# Editing a minibinder against a TfoX domain protein

A phenylalanine sits on a short loop of the target, a TfoX N-terminal domain-containing protein, with a leucine on one side and a glycine on the other. Nearby lie more aromatic rings, a methionine and several positively charged side chains. Our starting design is an 84-residue helical minibinder that meets this site with its second and third helices.

Target sequence: MTAAETQFDAMAQALEGAEDVTRGKLFGHPSLQVKGKAFALRYHDELVFKLGRSRVDDLLATHPEAVRFDPSGKGRAMKDWLHVPLSLGVDWLAWAESARKFVHDHA

Starting binder: RRRRRRSRRSRRRRRRFRRVLRRIRRQIRRAKRRGASSAELRAILDSNQQIKFDIYYELEEDEEDEEAPNAFAQEVDTLYDLVA

Co-folded model of the target and the binder:
């Protein structure tokens, strides 16, 4: 198992006990969902969180290895989504819960 | 003015997503007729990832229908379930 798979499973286990959180997919990529809407994604060997534009901008200012999620590779980065390498070693569960709250509150 | 502009963009995006879905479904049907394996069918779905995320991005930017990105994702991921 990759580090991303391990961390994603840990986040899933911790959050599935909470109300409204389920496992799903987004275009075949494993996701965590609240109200049927994805808030976290395992994208290849990295993690992606829907945190909202304001929070993404703040985190980019303090975490230079993170980038806006740009799955097309054409500079159409998704403004609400942060793409994070596992090397950052952040509090993944706290970031996942922040993403859950953002999506829950905007659903 | 905002409502009229939003409606036009929304119709254009809905036409694009229906067109993409029809194309993907057609590719899957053709491959099934020639006996493609689940792995081959999955590869067909995966080959269109950029287009799917482009549409998802455009629907997220459209505040008129907050459910639209989810509806699109659900239709595509139903195809992923069917080829599993």
């Amino acid at each position: 198992m990759t580090a991303a798979e391990t961390q994603f499973d840990a986040m899933a286990q911790a959050l599935e006990g909470a109300e409204d959180v389920t496992r799903g997919k987004l275009f075949g990529h494993p996701s965590l969902q609240v109200k049927g809407k994805a808030f976290a994604l395992r994208y290849h060997d990295e993690l992606v969180f829907k945190l909202g534009r304001s929070r993404v901008d703040d985190l980019l200012a303090t975490h230079p290895e993170a980038v806006r999620f740009d799955p097309s590779g054409k500079g159409r980065a998704m403004k609400d989504w942060l793409h994070v390498p596992l090397s950052l070693g952040v509090d993944w569960l706290a970031w996942a819960e922040s993403a859950r709250k953002f999506v829950h509150d905007h659903a | 003015r905002r409502r009229r502009r939003r409606s036009r963009r929304s119709r254009r995006r809905r036409r694009r997503f229906r067109r993409v879905l029809r194309r993907i479904r057609r590719q899957i049907r053709r491959a099934k007729r020639r006996g493609a394996s689940s792995a081959e069918l999955r590869a067909i779905l995966d080959s269109n990832q950029q287009i799917k995320f482009d549409i998802y991005y455009e629907l997220e930017e459209d505040e008129e229908d907050e459910e639209a990105p989810n509806a699109f994702a659900q239709e595509v991921d139903t195809l992923y379930d069917l080829v599993a």

All the structures and changes in binding described here are predicted, not measured. Each mutant is made from the best design so far, the incumbent, and compared with it. Edits are always in the binder, and target residues, such as that loop's F27, are marked as the target's.

1. Is the mutant with Q50->F, Y57->F and E58->A predicted to bind more strongly than the starting design? No, about equally. All three edits are in helix 2. F50 rests on target S72 as the glutamine does, and F57 extends the tyrosine's contact with target M78 to target F69 and W81. However, A58 gives up a salt bridge to target R76, and other contacts go too, including binder E67's salt bridge to target K37. Gains and losses may cancel, and the starting design remains the incumbent.

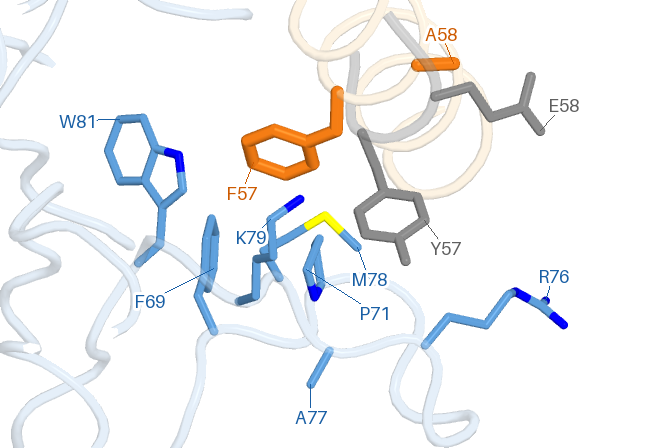
Y57->F and E58->A near target F69, R76, M78 and W81, with old side chains in gray, new ones in orange and target residues in blue. Each close-up shows one of several predicted models, with close polar atoms joined by dashes; only those that persist from model to model count as bonds in the text.

2. Might Q49->V be expected to make binding poorer? Yes, poorer binding is expected. From helix 2, the glutamine hydrogen-bonds to target H29 and the backbone of target F27. Valine has no polar group to offer and finds no lasting contact, which probably explains the loss. Binder E67 also loses its salt bridge.

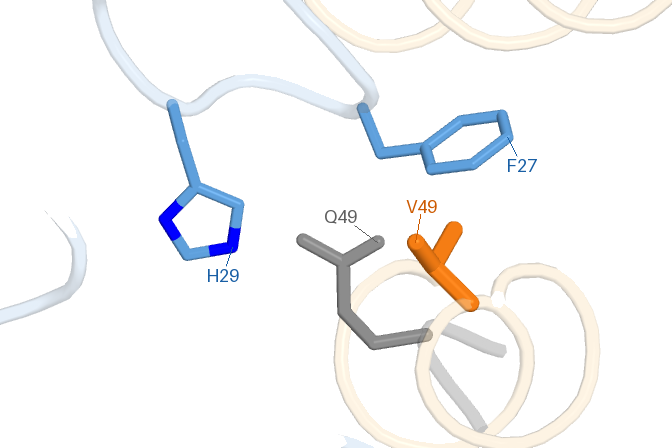
Q49->V beside target F27 and H29.

3. Does D54->P weaken or strengthen the modelled grip? It weakens it greatly. The aspartate forms a salt bridge with target R76, while the mutant cannot be placed reliably on the target at all. Proline lacks the backbone NH that a helix relies on, so damage to helix 2 may matter more than the missing charge.

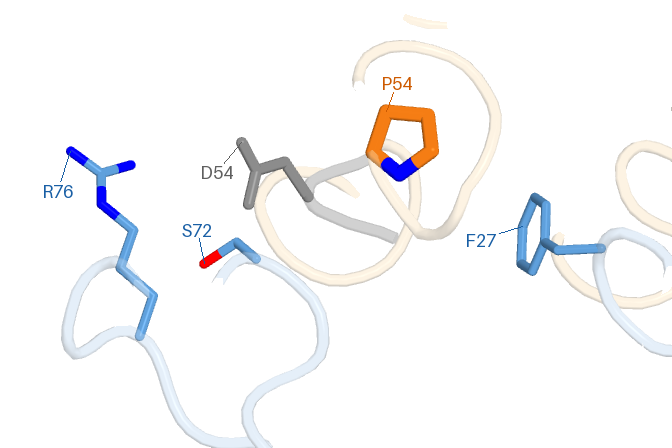
D54->P with target F27, S72 and R76.

4. Is predicted binding lower or higher after Y80->I? Lower. Both side chains lie against target F27 and G28 from helix 3, but only the tyrosine hydrogen-bonds to the backbone there. Losing that bond or the broad ring could be responsible, and binder E67's salt bridge again disappears.

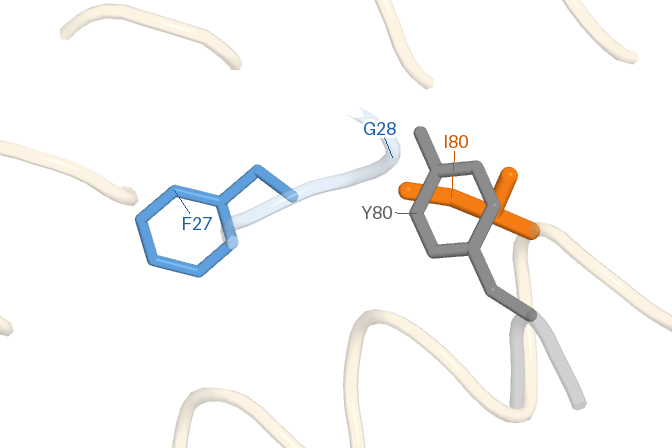
Y80->I next to target F27 and G28.

5. Do R42->Q, E67->R and D77->F cost us anything in predicted binding? Yes, a great deal. In the incumbent, R42 of helix 2 only grazes target G28. On helix 3, E67 pairs with target K37, and D77 nestles against target K25, L26 and F27 while hydrogen-bonding to the backbone of target F27 and G28. The mutant has no trustworthy pose. Charge reversal and the loss of those backbone bonds are both plausible causes.

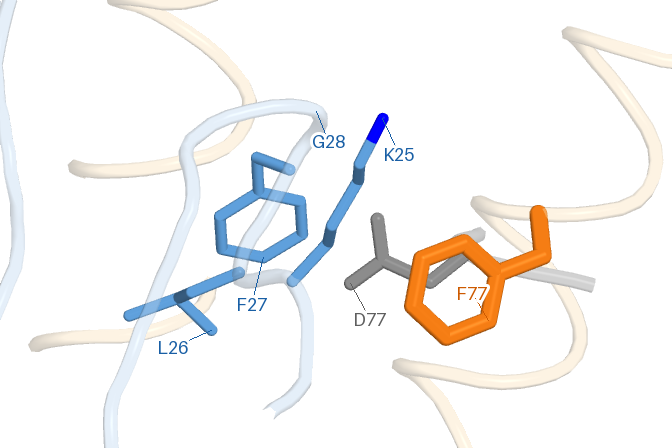
D77->F with target K25, L26, F27 and G28.

6. Is the Y57->R mutant predicted to be a stronger binder than the incumbent? Yes, stronger. The arginine keeps this helix 2 position's contact with target M78, and also lies along target R76 and hydrogen-bonds to its backbone. This brings like charges close, but the added bond and packing apparently outweigh the repulsion. The mutant becomes the incumbent.

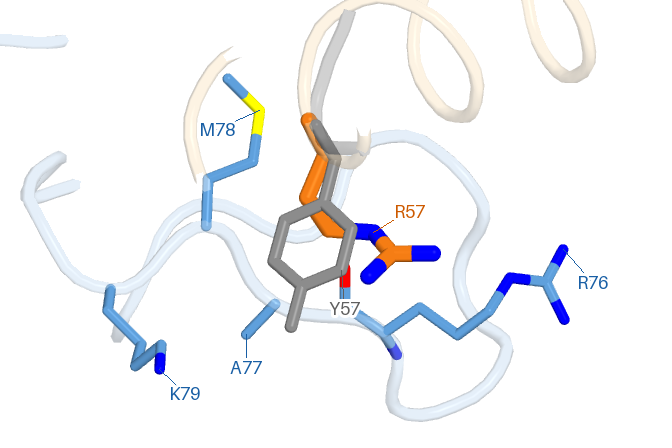
Y57->R among target R76, A77, M78 and K79.

7. Might the F53->I mutant be expected to bind more poorly? Yes, far more poorly. From helix 2, the phenylalanine reaches into a pocket lined by target L26, F27, H29, Y43, F69 and P71. With isoleucine, no dependable complex emerges. Being hydrophobic seems insufficient here, perhaps because a short, branched side chain cannot fill the space as a ring does.

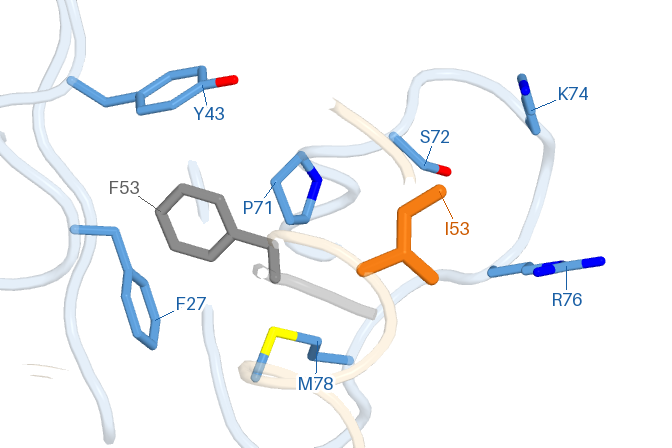
F53->I with target F27, Y43, P71 and M78.

8. Do E60->I, E67->K and D77->Y weaken or strengthen the predicted grip? They weaken it severely. In the incumbent, E60 of helix 2 forms a salt bridge with target K50 and a hydrogen bond with target W81, E67 pairs with target K37, and D77 holds the backbone of the target's F27 loop. The mutant's placement is too uncertain to interpret. Stripping three acids from a surface that faces lysines is probably unfavorable, though no single edit can be blamed.

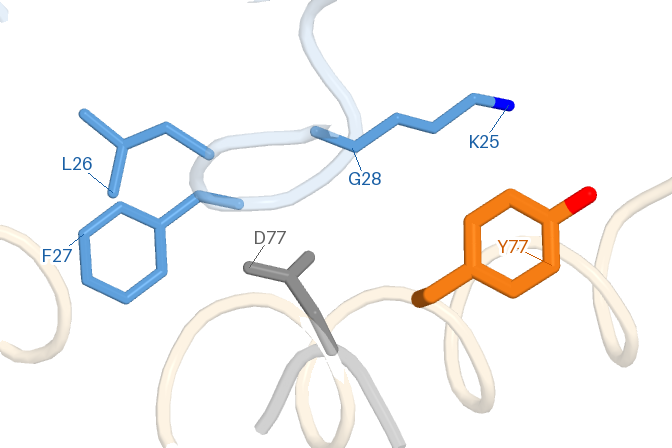
D77->Y with target K25, L26, F27 and G28.

9. Is computed binding lower or higher after Q49->R, F53->G and E67->M? Much lower. The edits replace the glutamine that bonds to target F27 and H29, delete the ring in the pocket, and remove the charge facing target K37. Glycine may also loosen helix 2. With no convincing bound structure, these effects cannot be separated.

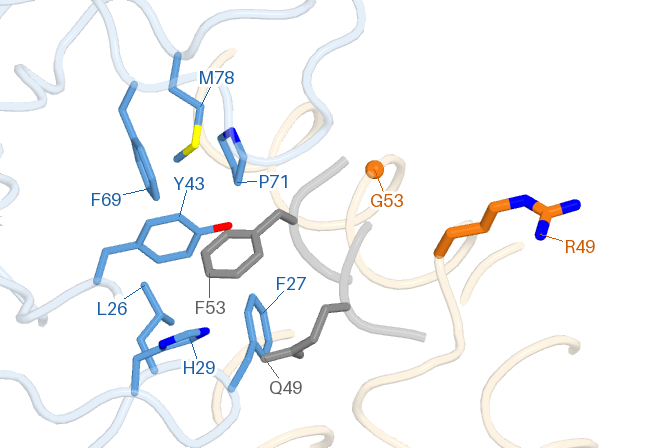
F53->G and Q49->R, laid onto the earlier design's pose, near target F27, H29, Y43 and F69.

10. Do F53->W, Y56->F and E61->D cost us anything in predicted binding? No, binding improves. All three lie in helix 2. W53 keeps target L26, F27, F69 and P71, trading target H29 and Y43 for M78. F56 touches target L26, F27, M78 and W81 just as the tyrosine does. D61 gives up a faint contact with target K79, and binder Q49 loses its bond to the target backbone. Better hydrophobic packing is one possible reason for the gain, but the credit belongs to the set, and all three edits are carried forward.

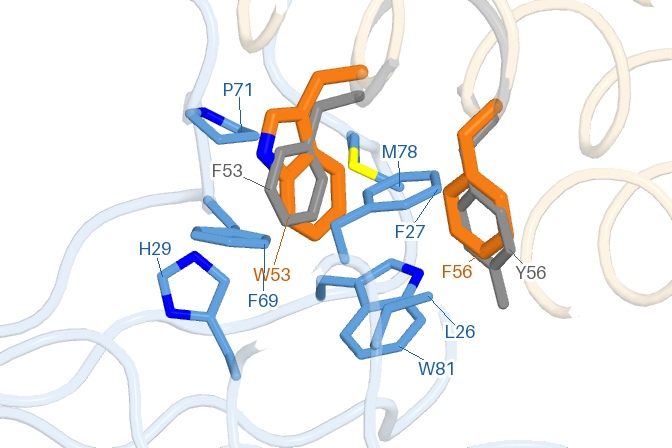
F53->W and Y56->F among target L26, F27, F69, P71, M78 and W81.

11. Is the K52->I mutant modelled as a stronger binder than the incumbent? Yes, stronger. Both residues lean on target F27 from helix 2, but isoleucine offers the ring an uncharged, wholly hydrophobic surface. Binder Q49 also regains its bond to the backbone of target F27, and binder Q50 gains one to the backbone of target S72, suggesting a better-seated helix. I52 joins the incumbent.

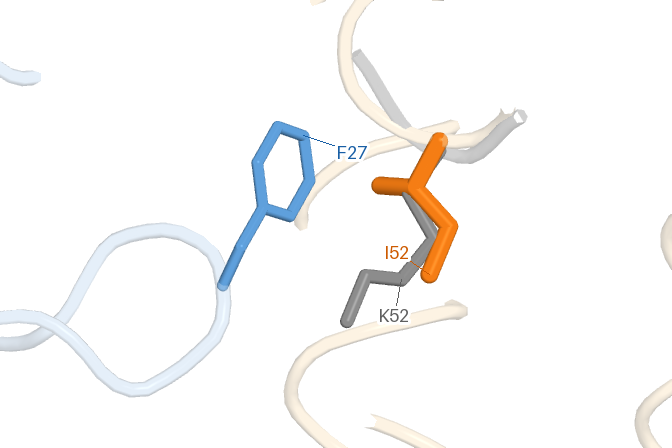
K52->I beside target F27.

12. Might W53->F, F72->L and D77->E together be expected to make binding poorer? Yes, much poorer. The binder shifts on the target, leaving F53 against only target F69 and P71. On helix 3, L72 loses hold of target F27, while the longer E77 keeps its bond and packing there but lets go of target K25, L26 and G28. Binder Q49, Q50 and E67 lose polar contacts too. The fit around the loop seems to depend on exact shape, although the edits' shares are unknown.

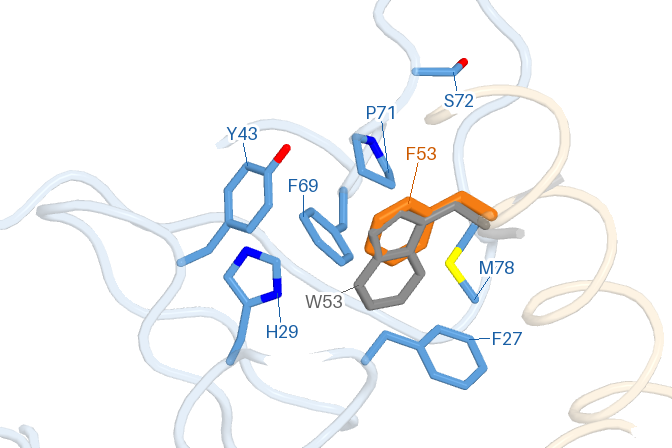
W53->F with target F27, F69, P71 and M78.

13. Does Q27->L weaken or strengthen the modelled grip? Neither, it is essentially unchanged. This binder position is in helix 1, where neither glutamine nor leucine keeps any contact with the target. The incumbent stays.

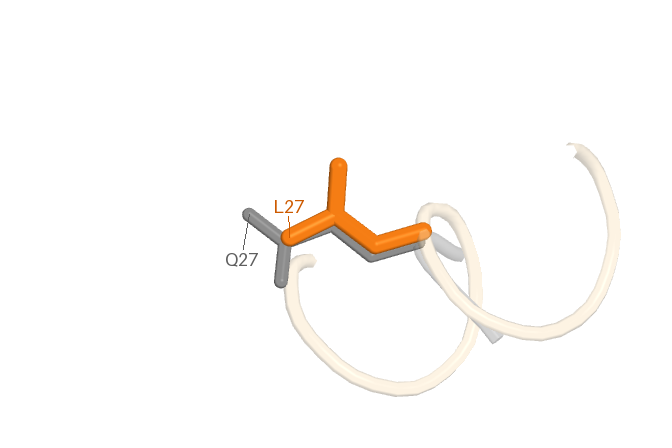
Q27->L on the binder, with no target residue near enough to draw.

14. Is predicted binding lower or higher after D54->N? Neither, it is essentially the same. By now this helix 2 aspartate has lost its original salt bridge and merely brushes target S72, while the asparagine brushes target R76. The charge looks dispensable here, which fits the idea that proline's earlier effect lies in the backbone. The edit is not kept.

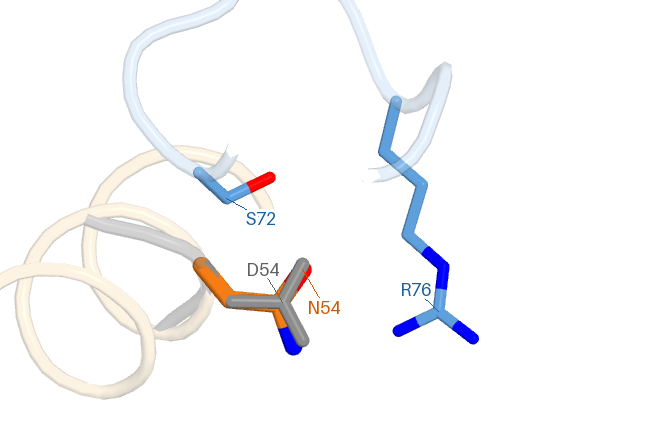
D54->N near target S72 and R76.

15. Does E66->S cost us anything in computed binding? No, binding holds. The residue sits in the loop between helices 2 and 3, and both versions only skim target K37. There seems little to gain or lose, and the incumbent keeps E66.

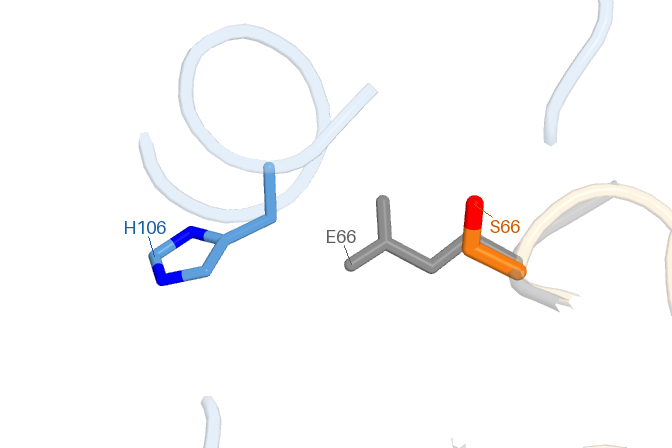
E66->S with target H106.

16. Is the mutant with D61->E, A73->Y and Y80->R predicted to bind more strongly than the incumbent? No, far more weakly. E61 hardly reaches target A77 and K79. On helix 3, Y73 keeps alanine's contact with target F27, adds target L26 and bonds to the backbone of target K25. R80 lies on target F27 and G28, as the tyrosine does. Meanwhile, binder D77 stops packing against target L26 and F27, and binder Q49 loses its backbone bond. Added bulk or charge may unsettle the fit, but no edit is isolated.

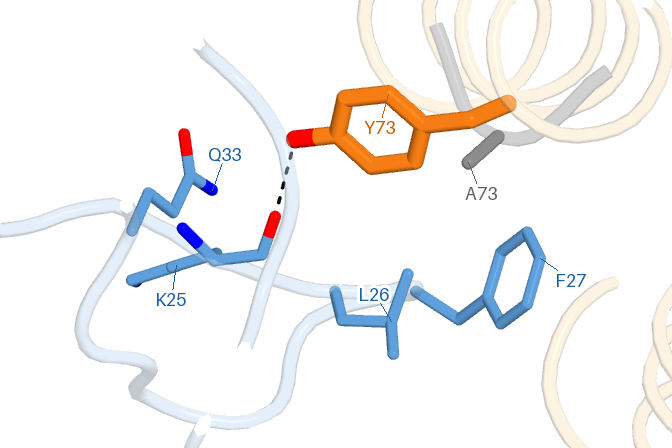
A73->Y near target K25, L26, F27 and Q33.

17. Might W53->F alone be expected to make binding poorer? No, binding should be similar. Phenylalanine keeps target F27, F69 and P71, exchanging target L26 and M78 for H29 and Y43. The pocket appears to accept either ring, so this position alone probably explains neither the gain in mutant 10 nor the loss in mutant 12. The incumbent retains W53.

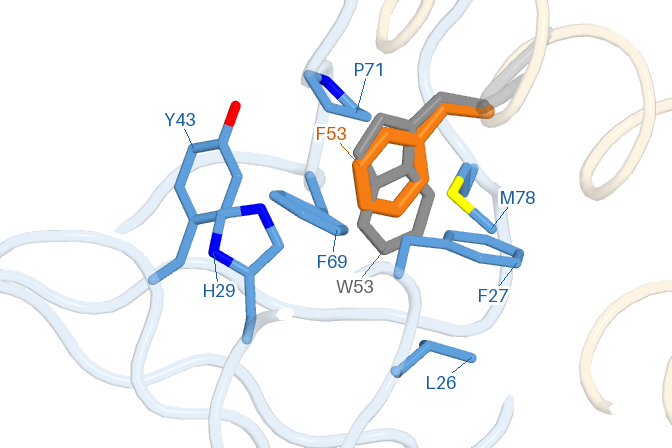
W53->F among target L26, F27, H29, Y43, F69, P71 and M78.

18. Does N70->H weaken or strengthen the predicted grip? Neither, it stays about level. Histidine preserves this helix 3 position's contact with target K37 and adds target G36, while binder F56 slips off target L26. These small changes seem to bring no net benefit, so N70 remains.

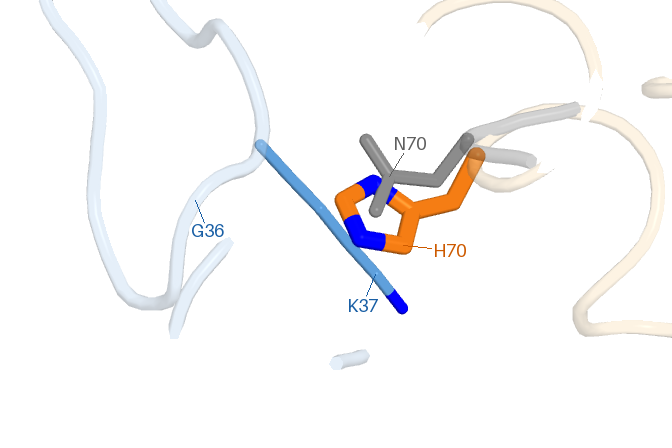
N70->H beside target G36 and K37.

19. Is modelled binding lower or higher after N70->S? Neither, it is much the same. The smaller serine still rests against target K37, suggesting that polar side chains of several sizes can serve here. The incumbent is unchanged.

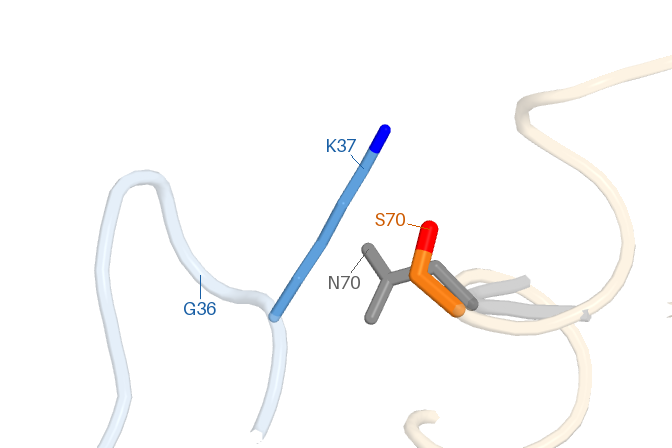
N70->S beside target G36 and K37.

The best design overall is mutant 11, which carries K52->I, F53->W, Y56->F, Y57->R and E61->D. It is predicted to bind far better than the start, and its interface is modelled with confidence.

Final binder: RRRRRRSRRSRRRRRRFRRVLRRIRRQIRRAKRRGASSAELRAILDSNQQIIWDIFRELEDDEEDEEAPNAFAQEVDTLYDLVA

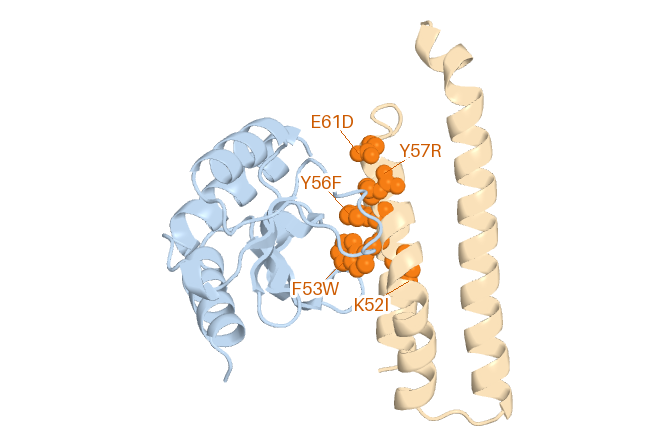
The whole final complex, with the target in pale blue, the binder in pale orange and side chains that differ from the start as orange spheres.

So what does this target want? The predictions favor a hydrophobic cradle around target F27, built from binder I52, W53 and F56 on helix 2 and F72, A73, V76 and Y80 on helix 3. Position 53 calls for an aromatic ring, either phenylalanine or tryptophan. Isoleucine is preferred to lysine at 52, and tyrosine to isoleucine at 80.

They also favor polar side chains that reach the target's backbone: glutamine at 49 and aspartate at 77 for the target's F27 loop, and arginine at 57 for target R76. Around these, binder E60, E63 and E67 pair with target K50, K79 and K37 respectively, though none of these acids, D77 included, is tested alone. Binder positions 27, 66 and 70 tolerate the changes tried, and 54 accepts asparagine.

The predictions argue against proline within helix 2, a small or branched residue at 53, and a side chain at 49 that cannot hydrogen-bond. Combined edits that disturb the fit of helix 3 against the target's loop also deserve caution, since every mutant that replaces D77 or loosens its packing is predicted to bind far worse.